# Side-chain edits in a nanobody designed against ribosomal protein bS16

The target is small ribosomal subunit protein bS16, modelled with this sequence: MLKIRLKRIGRRQQPSYRIVVVEASKPRDGRTVEDLGSYNPRNKPSTFDVNTEKAKAWIFKGAQPTDTIAQYFVKLGLMEKPKKGSTKPSTEKKTKENKE

The binder is a nanobody (VHH) that starts as: QVQLVESGGRLVQTGGSLRLSCAASGDIFSFYSMGWFRQAPGKEREFVAAIVVKYNIRYYADSVAGRFTISRDNAKNTVALQMNSLKPEDTAIYYCAASLRPSLEGEYDYWGQGTQVTVSS

Modelled complex:
Amino acid sequence: MLKIRLKRIGRRQQPSYRIVVVEASKPRDGRTVEDLGSYNPRNKPSTFDVNTEKAKAWIFKGAQPTDTIAQYFVKLGLMEKPKKGSTKPSTEKKTKENKE
Amino acid sequence: QVQLVESGGRLVQTGGSLRLSCAASGDIFSFYSMGWFRQAPGKEREFVAAIVVKYNIRYYADSVAGRFTISRDNAKNTVALQMNSLKPEDTAIYYCAASLRPSLEGEYDYWGQGTQVTVSS
């Protein structure tokens, strides 16, 4: 399974990240398939610099962004936030919604 | 059984606009990708545009980028193709396609019957 995630590069007091595509099949050591850019939370303002065309292509190939990556992709306008309405805890106007 | 039905194809003048729609019998969110392809007479079918339905991520062939927009309408359970600045070379049968698996320009599992778009000089 392909994922798009952050890969930490910085030291313990200066965290810095690459944005990478990894093959996250069951082995613990998913290999980096491609580097998409950088995330530096300590910059002012923090920077999230991703190759959007490559990111889109990998998602079309099935790469799933982690929640953190997805939040940034939404903020950039690259994607829409998936609705997590896992079910219908909601409620109940069943009969009324079902007209038409 | 999944059915895809295109609509909206017609004759338009060069420079004009047209909106195609693709209605799906099943929930479009069950698909990973949906896309539009086209085939002109005597040519191979070519990719036009695709969308990752869950994320609303869109991708376009170079020949249509900037002129065409793929979109989804969750309430109508449809995917649409807005075509602007139409040229005679856009004349083709346009097909809607959908895939349960990740797909861009590759294999799609389901195909509509097509809708004819003709762009006159």

The site is a target helix carrying Lys56, Ile59, Phe60 and Lys61, together with loops around Gly62 to Pro65 and Met79 to Pro82. All three of the binder's complementarity-determining regions (CDRs) reach it. Tyr32 comes from CDR1, Tyr55 and several neighbours from CDR2, and Pro102 to Leu104 from CDR3. Residues are numbered sequentially along each chain, not by an antibody scheme.

Nothing here was measured: every structure and every outcome is a computed prediction. Each variant is made from, and compared with, the best design so far, called the parent sequence.

## Variant 1: p.Tyr32Phe

For p.Tyr32Phe, the predicted effect on binding is strongly unfavorable. The binder's Tyr32 rests against target Gly62 and hydrogen-bonds to target Gln64 and the Ile59 backbone. Phenylalanine keeps the ring but lacks the hydroxyl, and the variant cannot be placed reliably on the target. The hydroxyl therefore seems to help anchor CDR1, and tyrosine stays.

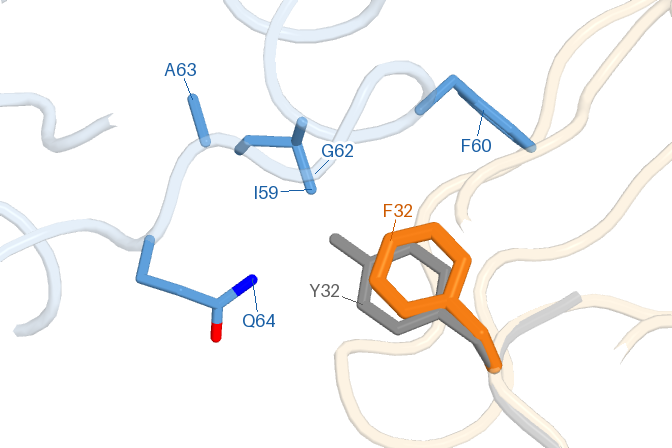
The p.Tyr32Phe edit is overlaid on the parent's pose, with the old side chain gray, the new one orange, and target Ile59 to Gln64 blue. Here and below, any dashes link polar atoms that lie close in one sampled model; the text counts only contacts that most of the models share.

## Variant 2: p.Leu104Phe

In this binder, p.Leu104Phe makes little difference to predicted binding. The CDR3 leucine lies against target Phe60, and phenylalanine keeps that contact while also reaching target Ala57. There appears to be room for a larger hydrophobic group, but an extra contact need not be a gain. The edit is not kept.

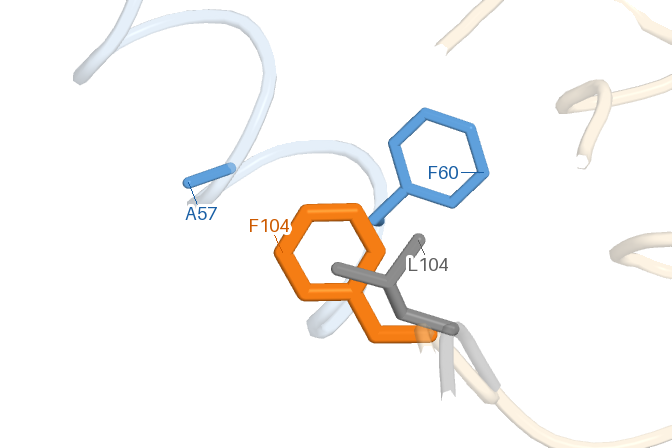
The p.Leu104Phe edit is shown with target Ala57 and Phe60.

## Variant 3: p.Asn56Arg and p.Tyr59Asp

With p.Asn56Arg and p.Tyr59Asp in CDR2, the complex is predicted to be tighter than with the parent sequence. Binder Arg56 lies against target Glu80, as the asparagine did, but brings a complementary charge. Binder Asp59 keeps the tyrosine's contact with target Phe60, although it sits near the like-charged target Glu53. Binder Leu104 also shifts from target Phe60 to Lys61.

Attraction to Glu80 may outweigh the repulsion, but neither edit is tested alone. Both enter the parent sequence.

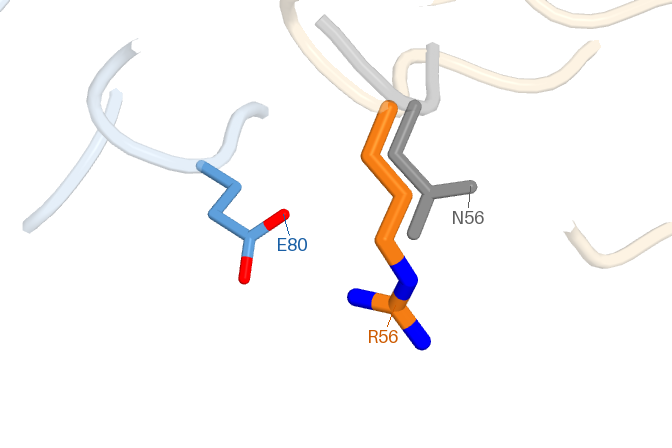
The p.Asn56Arg edit is shown beside target Glu80.

## Variant 4: p.Val52Ser

When p.Val52Ser is introduced into the parent sequence, predicted binding is greatly weakened. Val52 in CDR2 sits against target Ile59 and Phe60, and with serine no dependable bound arrangement emerges. A smaller, polar side chain probably covers this hydrophobic patch poorly. Valine is retained.

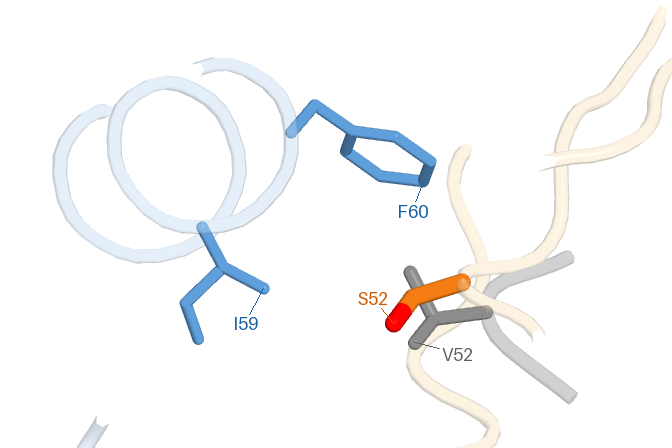
The p.Val52Ser edit is shown with target Ile59 and Phe60.

## Variant 5: p.Tyr32Asn and p.Lys54Arg

For p.Tyr32Asn with p.Lys54Arg, the computed verdict is strongly unfavorable. Binder Asn32 hydrogen-bonds to the target backbone at Ile59 and Phe60, but loses the packing that Tyr32 now makes with Ile59, Phe60 and Gly62. Both edited positions give up hydrogen bonds to target Gln64, and Arg54 in CDR2 lies against target Pro82, near the like-charged Lys88.

New contacts elsewhere, including binder Ile57 with target Leu78, do not compensate. Lost packing and repulsion may both contribute, and neither edit is kept.

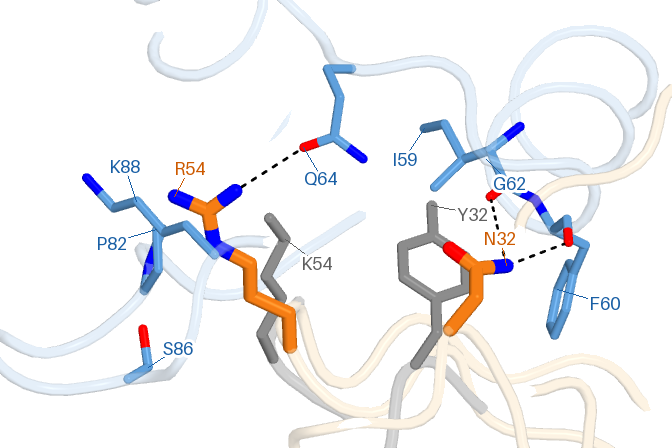
The p.Tyr32Asn and p.Lys54Arg edits are shown among target residues including Ile59, Phe60, Gln64, Pro82 and Lys88.

## Variant 6: p.Ala50Val

In this binder, p.Ala50Val sharply reduces predicted binding. Either side chain at this CDR2 position touches target Phe60, but with valine the backbone of binder Arg58 loses its hydrogen bond to target Lys56. The branched side chain may crowd a close fit and displace the neighbouring strand. Alanine stays.

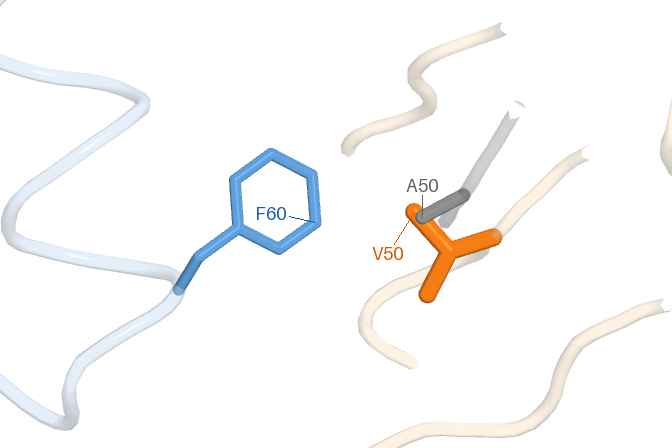
The p.Ala50Val edit is shown beside target Phe60.

## Variant 7: p.Tyr55Gly

The complex bearing p.Tyr55Gly is expected to be far looser than the parent's. Tyr55 in CDR2 nestles among target Ile59, Pro65, Met79 and Pro82, hydrogen-bonds to Gln64, and pairs its backbone with that of Glu80. Glycine yields no convincing complex, plausibly because it empties this niche and makes the loop more flexible. The edit is dropped.

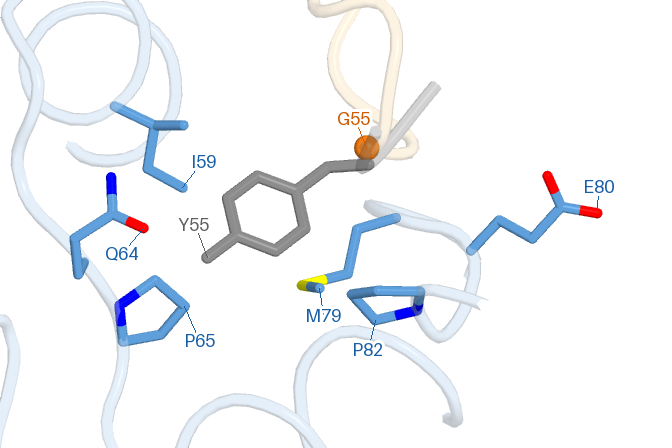
The p.Tyr55Gly edit is overlaid on the parent's pose with target Ile59, Gln64, Pro65, Met79, Glu80 and Pro82.

## Variant 8: p.Tyr55Gln

Introducing p.Tyr55Gln greatly weakens predicted binding, and again the binder's placement is uncertain. Glutamine can form hydrogen bonds and lacks glycine's unusual flexibility, but it offers no broad, flat surface to the target's prolines and Met79. Together, the two substitutions suggest that this niche needs the ring. Tyrosine remains.

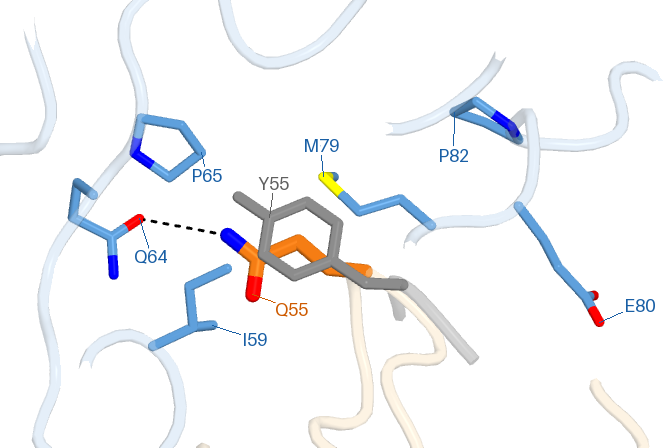
The p.Tyr55Gln edit is shown with target Ile59, Gln64, Pro65, Met79, Glu80 and Pro82.

## Variant 9: p.Tyr32Lys and p.Leu104Gly

For p.Tyr32Lys with p.Leu104Gly, the binding prediction is strongly unfavorable. A flexible, charged chain replaces the ring beside target Ile59 and Phe60, while glycine removes the side chain that meets target Lys61. No trustworthy complex is obtained, and the two effects cannot be separated. The parent sequence stands.

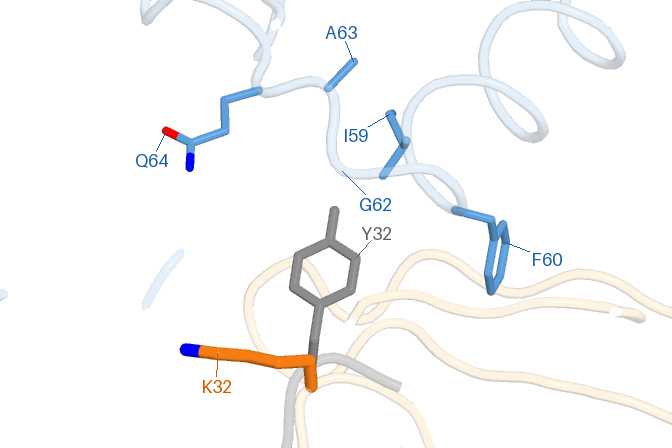
The p.Tyr32Lys edit is shown with target Ile59, Phe60, Gly62, Ala63 and Gln64.

## Variant 10: p.Tyr32Arg

In this binder, p.Tyr32Arg severely reduces predicted binding. Arginine has a flat end group and can donate hydrogen bonds, yet the variant finds no well-defined position on the target. Its charge and longer reach probably fit poorly where tyrosine meets target Ile59, Phe60 and Gly62. The edit is discarded.

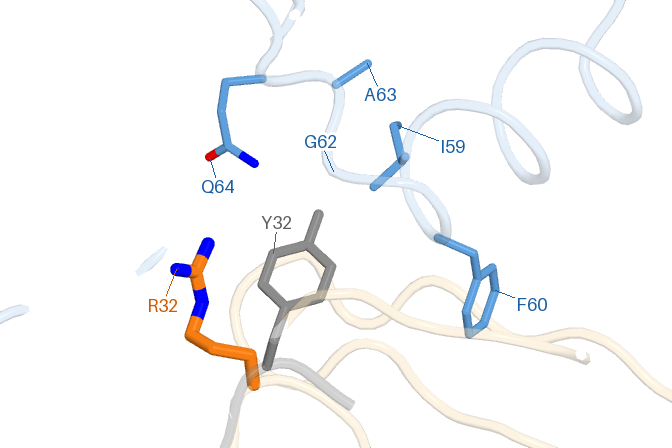
The p.Tyr32Arg edit is overlaid on the parent's pose near target Ile59, Phe60, Gly62 and Gln64.

## Variant 11: p.Ser33Glu

With p.Ser33Glu, the modelled complex is far looser than the parent's. Ser33 in CDR1 has no consistent target contact at this stage, and the variant has no reliable placement, so contacts do not explain the result. One possibility is that a larger, charged group cannot be accommodated near target Phe60. Serine stays.

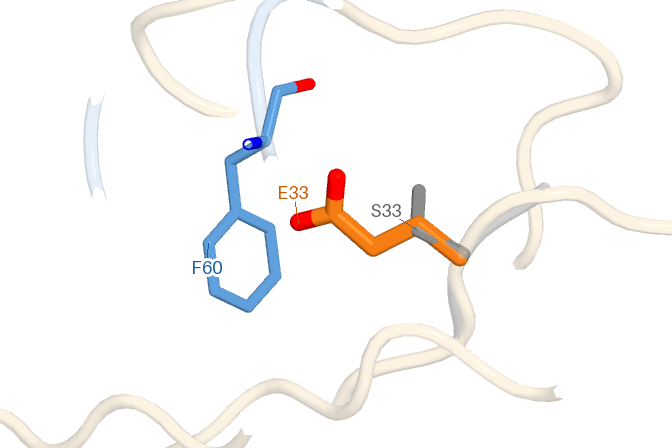
The p.Ser33Glu edit is overlaid on the parent's pose beside target Phe60.

## Variant 12: p.Tyr32Thr and p.Leu104Gln

When p.Tyr32Thr and p.Leu104Gln are introduced, predicted binding falls steeply. Binder Thr32 only grazes target Gly62, without tyrosine's packing or hydrogen bonds, and binder Gln104 hardly reaches the leucine's partner, target Lys61.

Binder Lys54 and Tyr55 also lose their hydrogen bonds to target Gln64, and framework Arg72 loses its salt bridge to target Glu80. Such scattered losses suggest that the whole interface shifts. Neither edit is kept.

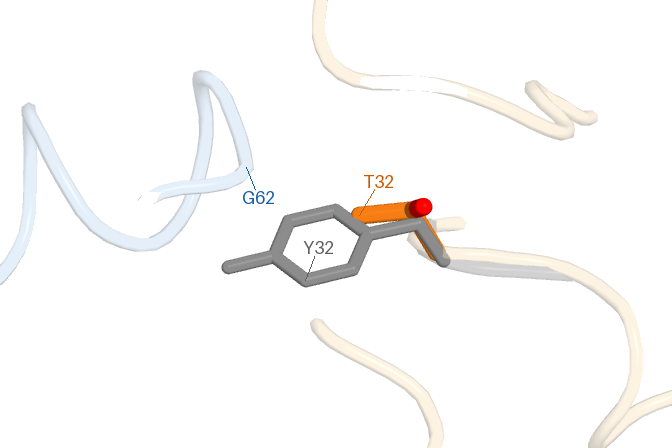
The p.Tyr32Thr edit is shown near target Gly62, with the parent overlaid on the variant's pose.

## Variant 13: p.Pro102Lys and p.Ser103Asn

For p.Pro102Lys with p.Ser103Asn, the computed binding verdict is unfavorable. Pro102 in CDR3 sits against target Lys61 and Gly62, whereas lysine only brushes Gly62. Binder position 103 makes marginal contact before and after, and the salt bridge from binder Arg72 to target Glu80 disappears. Losing proline's compact, rigid ring may unsettle the loop, though the paired edit leaves this uncertain. Both are dropped.

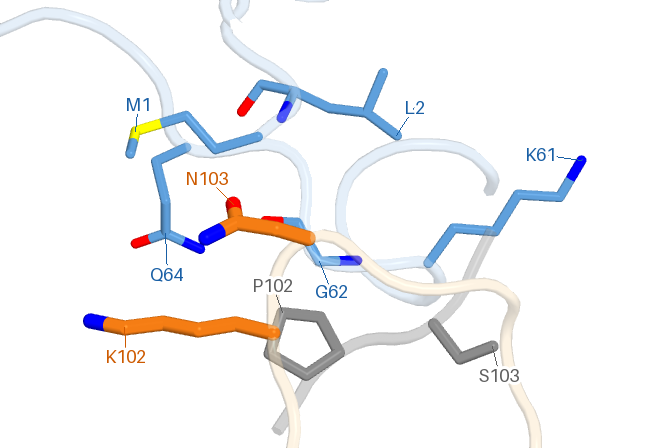
The p.Pro102Lys and p.Ser103Asn edits are shown with target Met1, Leu2, Lys61, Gly62 and Gln64, with the parent overlaid on the variant's pose.

## Variant 14: p.Ser33Phe and p.Leu104Phe

Together, p.Ser33Phe and p.Leu104Phe greatly reduce predicted binding. Rings replace a serine with no regular partner and a leucine beside target Lys61, and no credible bound structure results. Since p.Leu104Phe alone was neutral, crowding at binder position 33 is the likelier cause, although that earlier comparison used a different parent. Neither edit is carried forward.

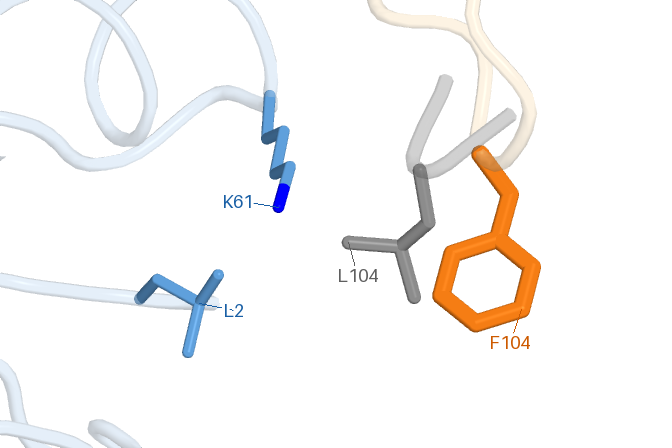
The p.Leu104Phe edit is overlaid on the parent's pose with target Leu2 and Lys61.

## Variant 15: p.Ile57Leu

The complex bearing p.Ile57Leu is predicted to be tighter than the parent's. Ile57 in CDR2 contacts target Lys56, Ile59 and Met79, and leucine keeps these while adding Phe60 and Leu78. The two side chains are the same size, but leucine branches farther from the backbone, which seems to suit this hydrophobic surface.

Binder Asp59 also gains a salt bridge to target Lys56. Binder Tyr32 loses its hydrogen bond to target Gln64, suggesting that this bond is dispensable. The edit joins the parent sequence.

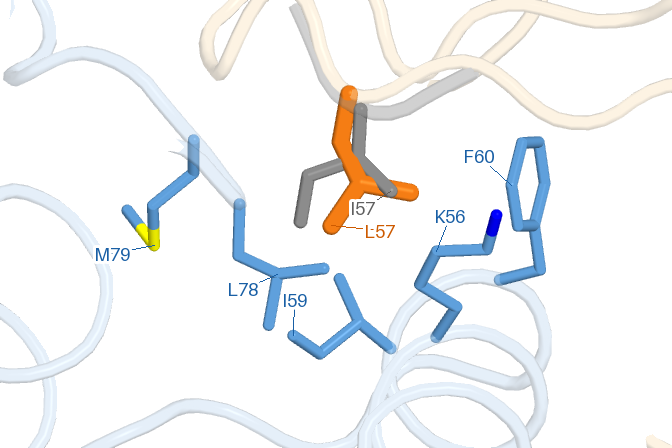
The p.Ile57Leu edit is shown with target Lys56, Ile59, Phe60, Leu78 and Met79.

## Variant 16: p.Ala50Leu

When p.Ala50Leu enters the new parent sequence, predicted binding is much weaker. Leucine still meets target Phe60, but binder Tyr32 and Ser33, which both touch that ring in this parent, no longer do. Binder Leu57 also loses target Met79. As with valine, extra bulk seems to disturb the neighbours' fit, and alanine is retained.

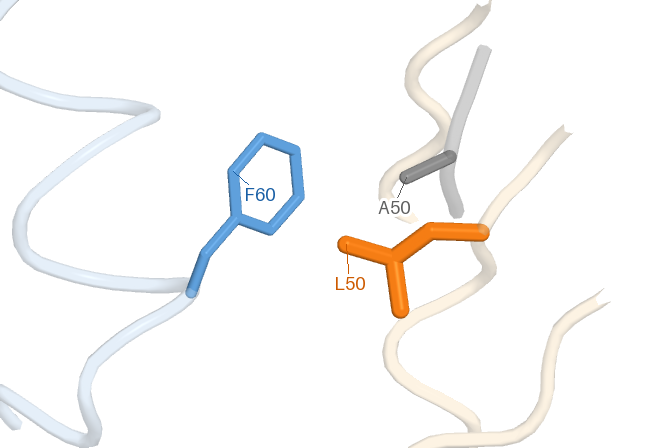
The p.Ala50Leu edit is shown beside target Phe60.

## Variant 17: p.Ile51Met and p.Leu57Met

For p.Ile51Met with p.Leu57Met, the predicted effect is about neutral. Position 51 in CDR2 only skims target Phe60 either way, while binder Met57 keeps all of leucine's partners except target Met79. Binder Tyr32 regains its bond to target Gln64, and binder Ser33 loses touch with Phe60. Flexible, hydrophobic methionine appears to be an adequate stand-in, but the parent sequence is unchanged.

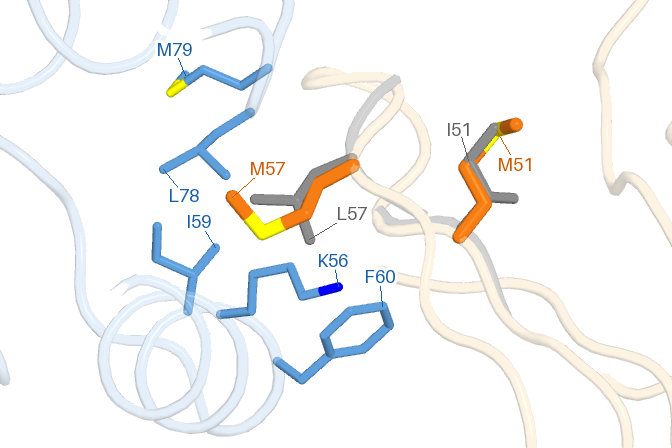
The p.Ile51Met and p.Leu57Met edits are shown with target Lys56, Ile59, Phe60, Leu78 and Met79.

## Variant 18: p.Lys54Pro

In this binder, p.Lys54Pro drastically lowers predicted binding. Binder Lys54 hydrogen-bonds to target Gln64, and with proline the complex cannot be modelled with confidence. Proline cannot donate a hydrogen bond, and its restricted backbone may distort the turn that presents binder Tyr55. Lysine stays.

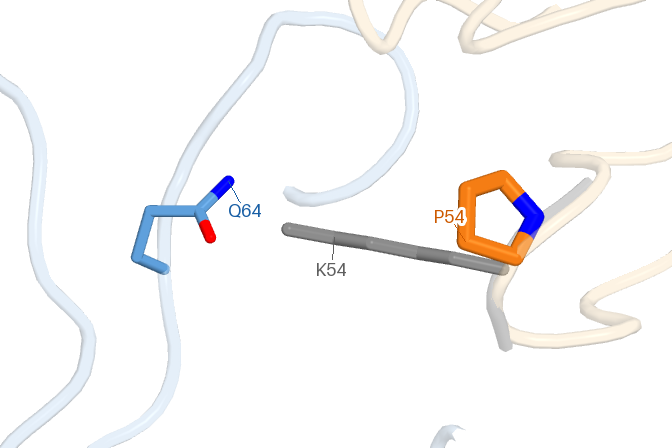
The p.Lys54Pro edit is overlaid on the parent's pose beside target Gln64.

## Variant 19: p.Tyr32Ile and p.Asp59Tyr

With p.Tyr32Ile and p.Asp59Tyr, the complex is expected to be far looser, and its geometry is unresolved. Isoleucine's side chain cannot reproduce the hydrogen bond to the target Ile59 backbone. Restoring binder Tyr59 removes the like charge near target Glu53, but also the salt bridge to target Lys56. Earlier results cast suspicion on position 32, without isolating it here. Neither edit is kept.

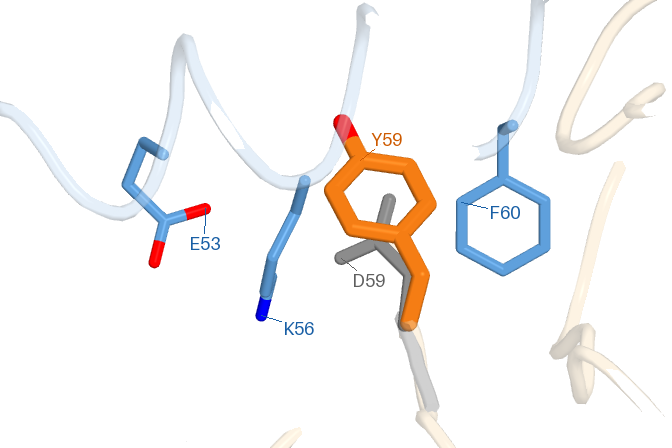
The p.Asp59Tyr edit is overlaid on the parent's pose with target Glu53, Lys56 and Phe60.

## The resulting design and what the target favors

The best design overall is variant 15, carrying p.Asn56Arg, p.Ile57Leu and p.Tyr59Asp. It is predicted to bind better than the starting nanobody, with moderate confidence in the modelled interface.

Its sequence is: QVQLVESGGRLVQTGGSLRLSCAASGDIFSFYSMGWFRQAPGKEREFVAAIVVKYRLRDYADSVAGRFTISRDNAKNTVALQMNSLKPEDTAIYYCAASLRPSLEGEYDYWGQGTQVTVSS

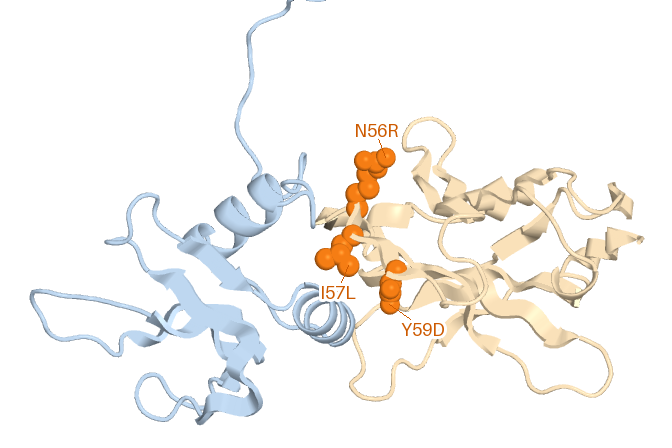
The final complex is shown with the target pale blue, the binder pale orange, and side chains that differ from the start as orange spheres.

The predictions favor a binder that fits closely around target Ile59 and Phe60, anchored by two tyrosines. Binder Tyr32 appears to need both its ring and its hydroxyl, since even phenylalanine fares badly. Binder Tyr55 supplies a ring for the niche beside target Pro65, Met79 and Pro82.

Around target Phe60, the favored binder residues are small at 33 and 50, hydrophobic valine at 52, and leucine at 57, where methionine also seems tolerated. At the edges, binder Arg56 and Asp59 are favored as a pair, and in the final model they form salt bridges to target Glu80 and Lys56. In CDR3, Pro102 and Ser103 are best left alone, while position 104 accepts phenylalanine in the starting design.

The predictions argue against replacing either tyrosine, enlarging binder position 50, adding bulk or negative charge at 33, putting a small polar residue at 52, or placing proline at 54.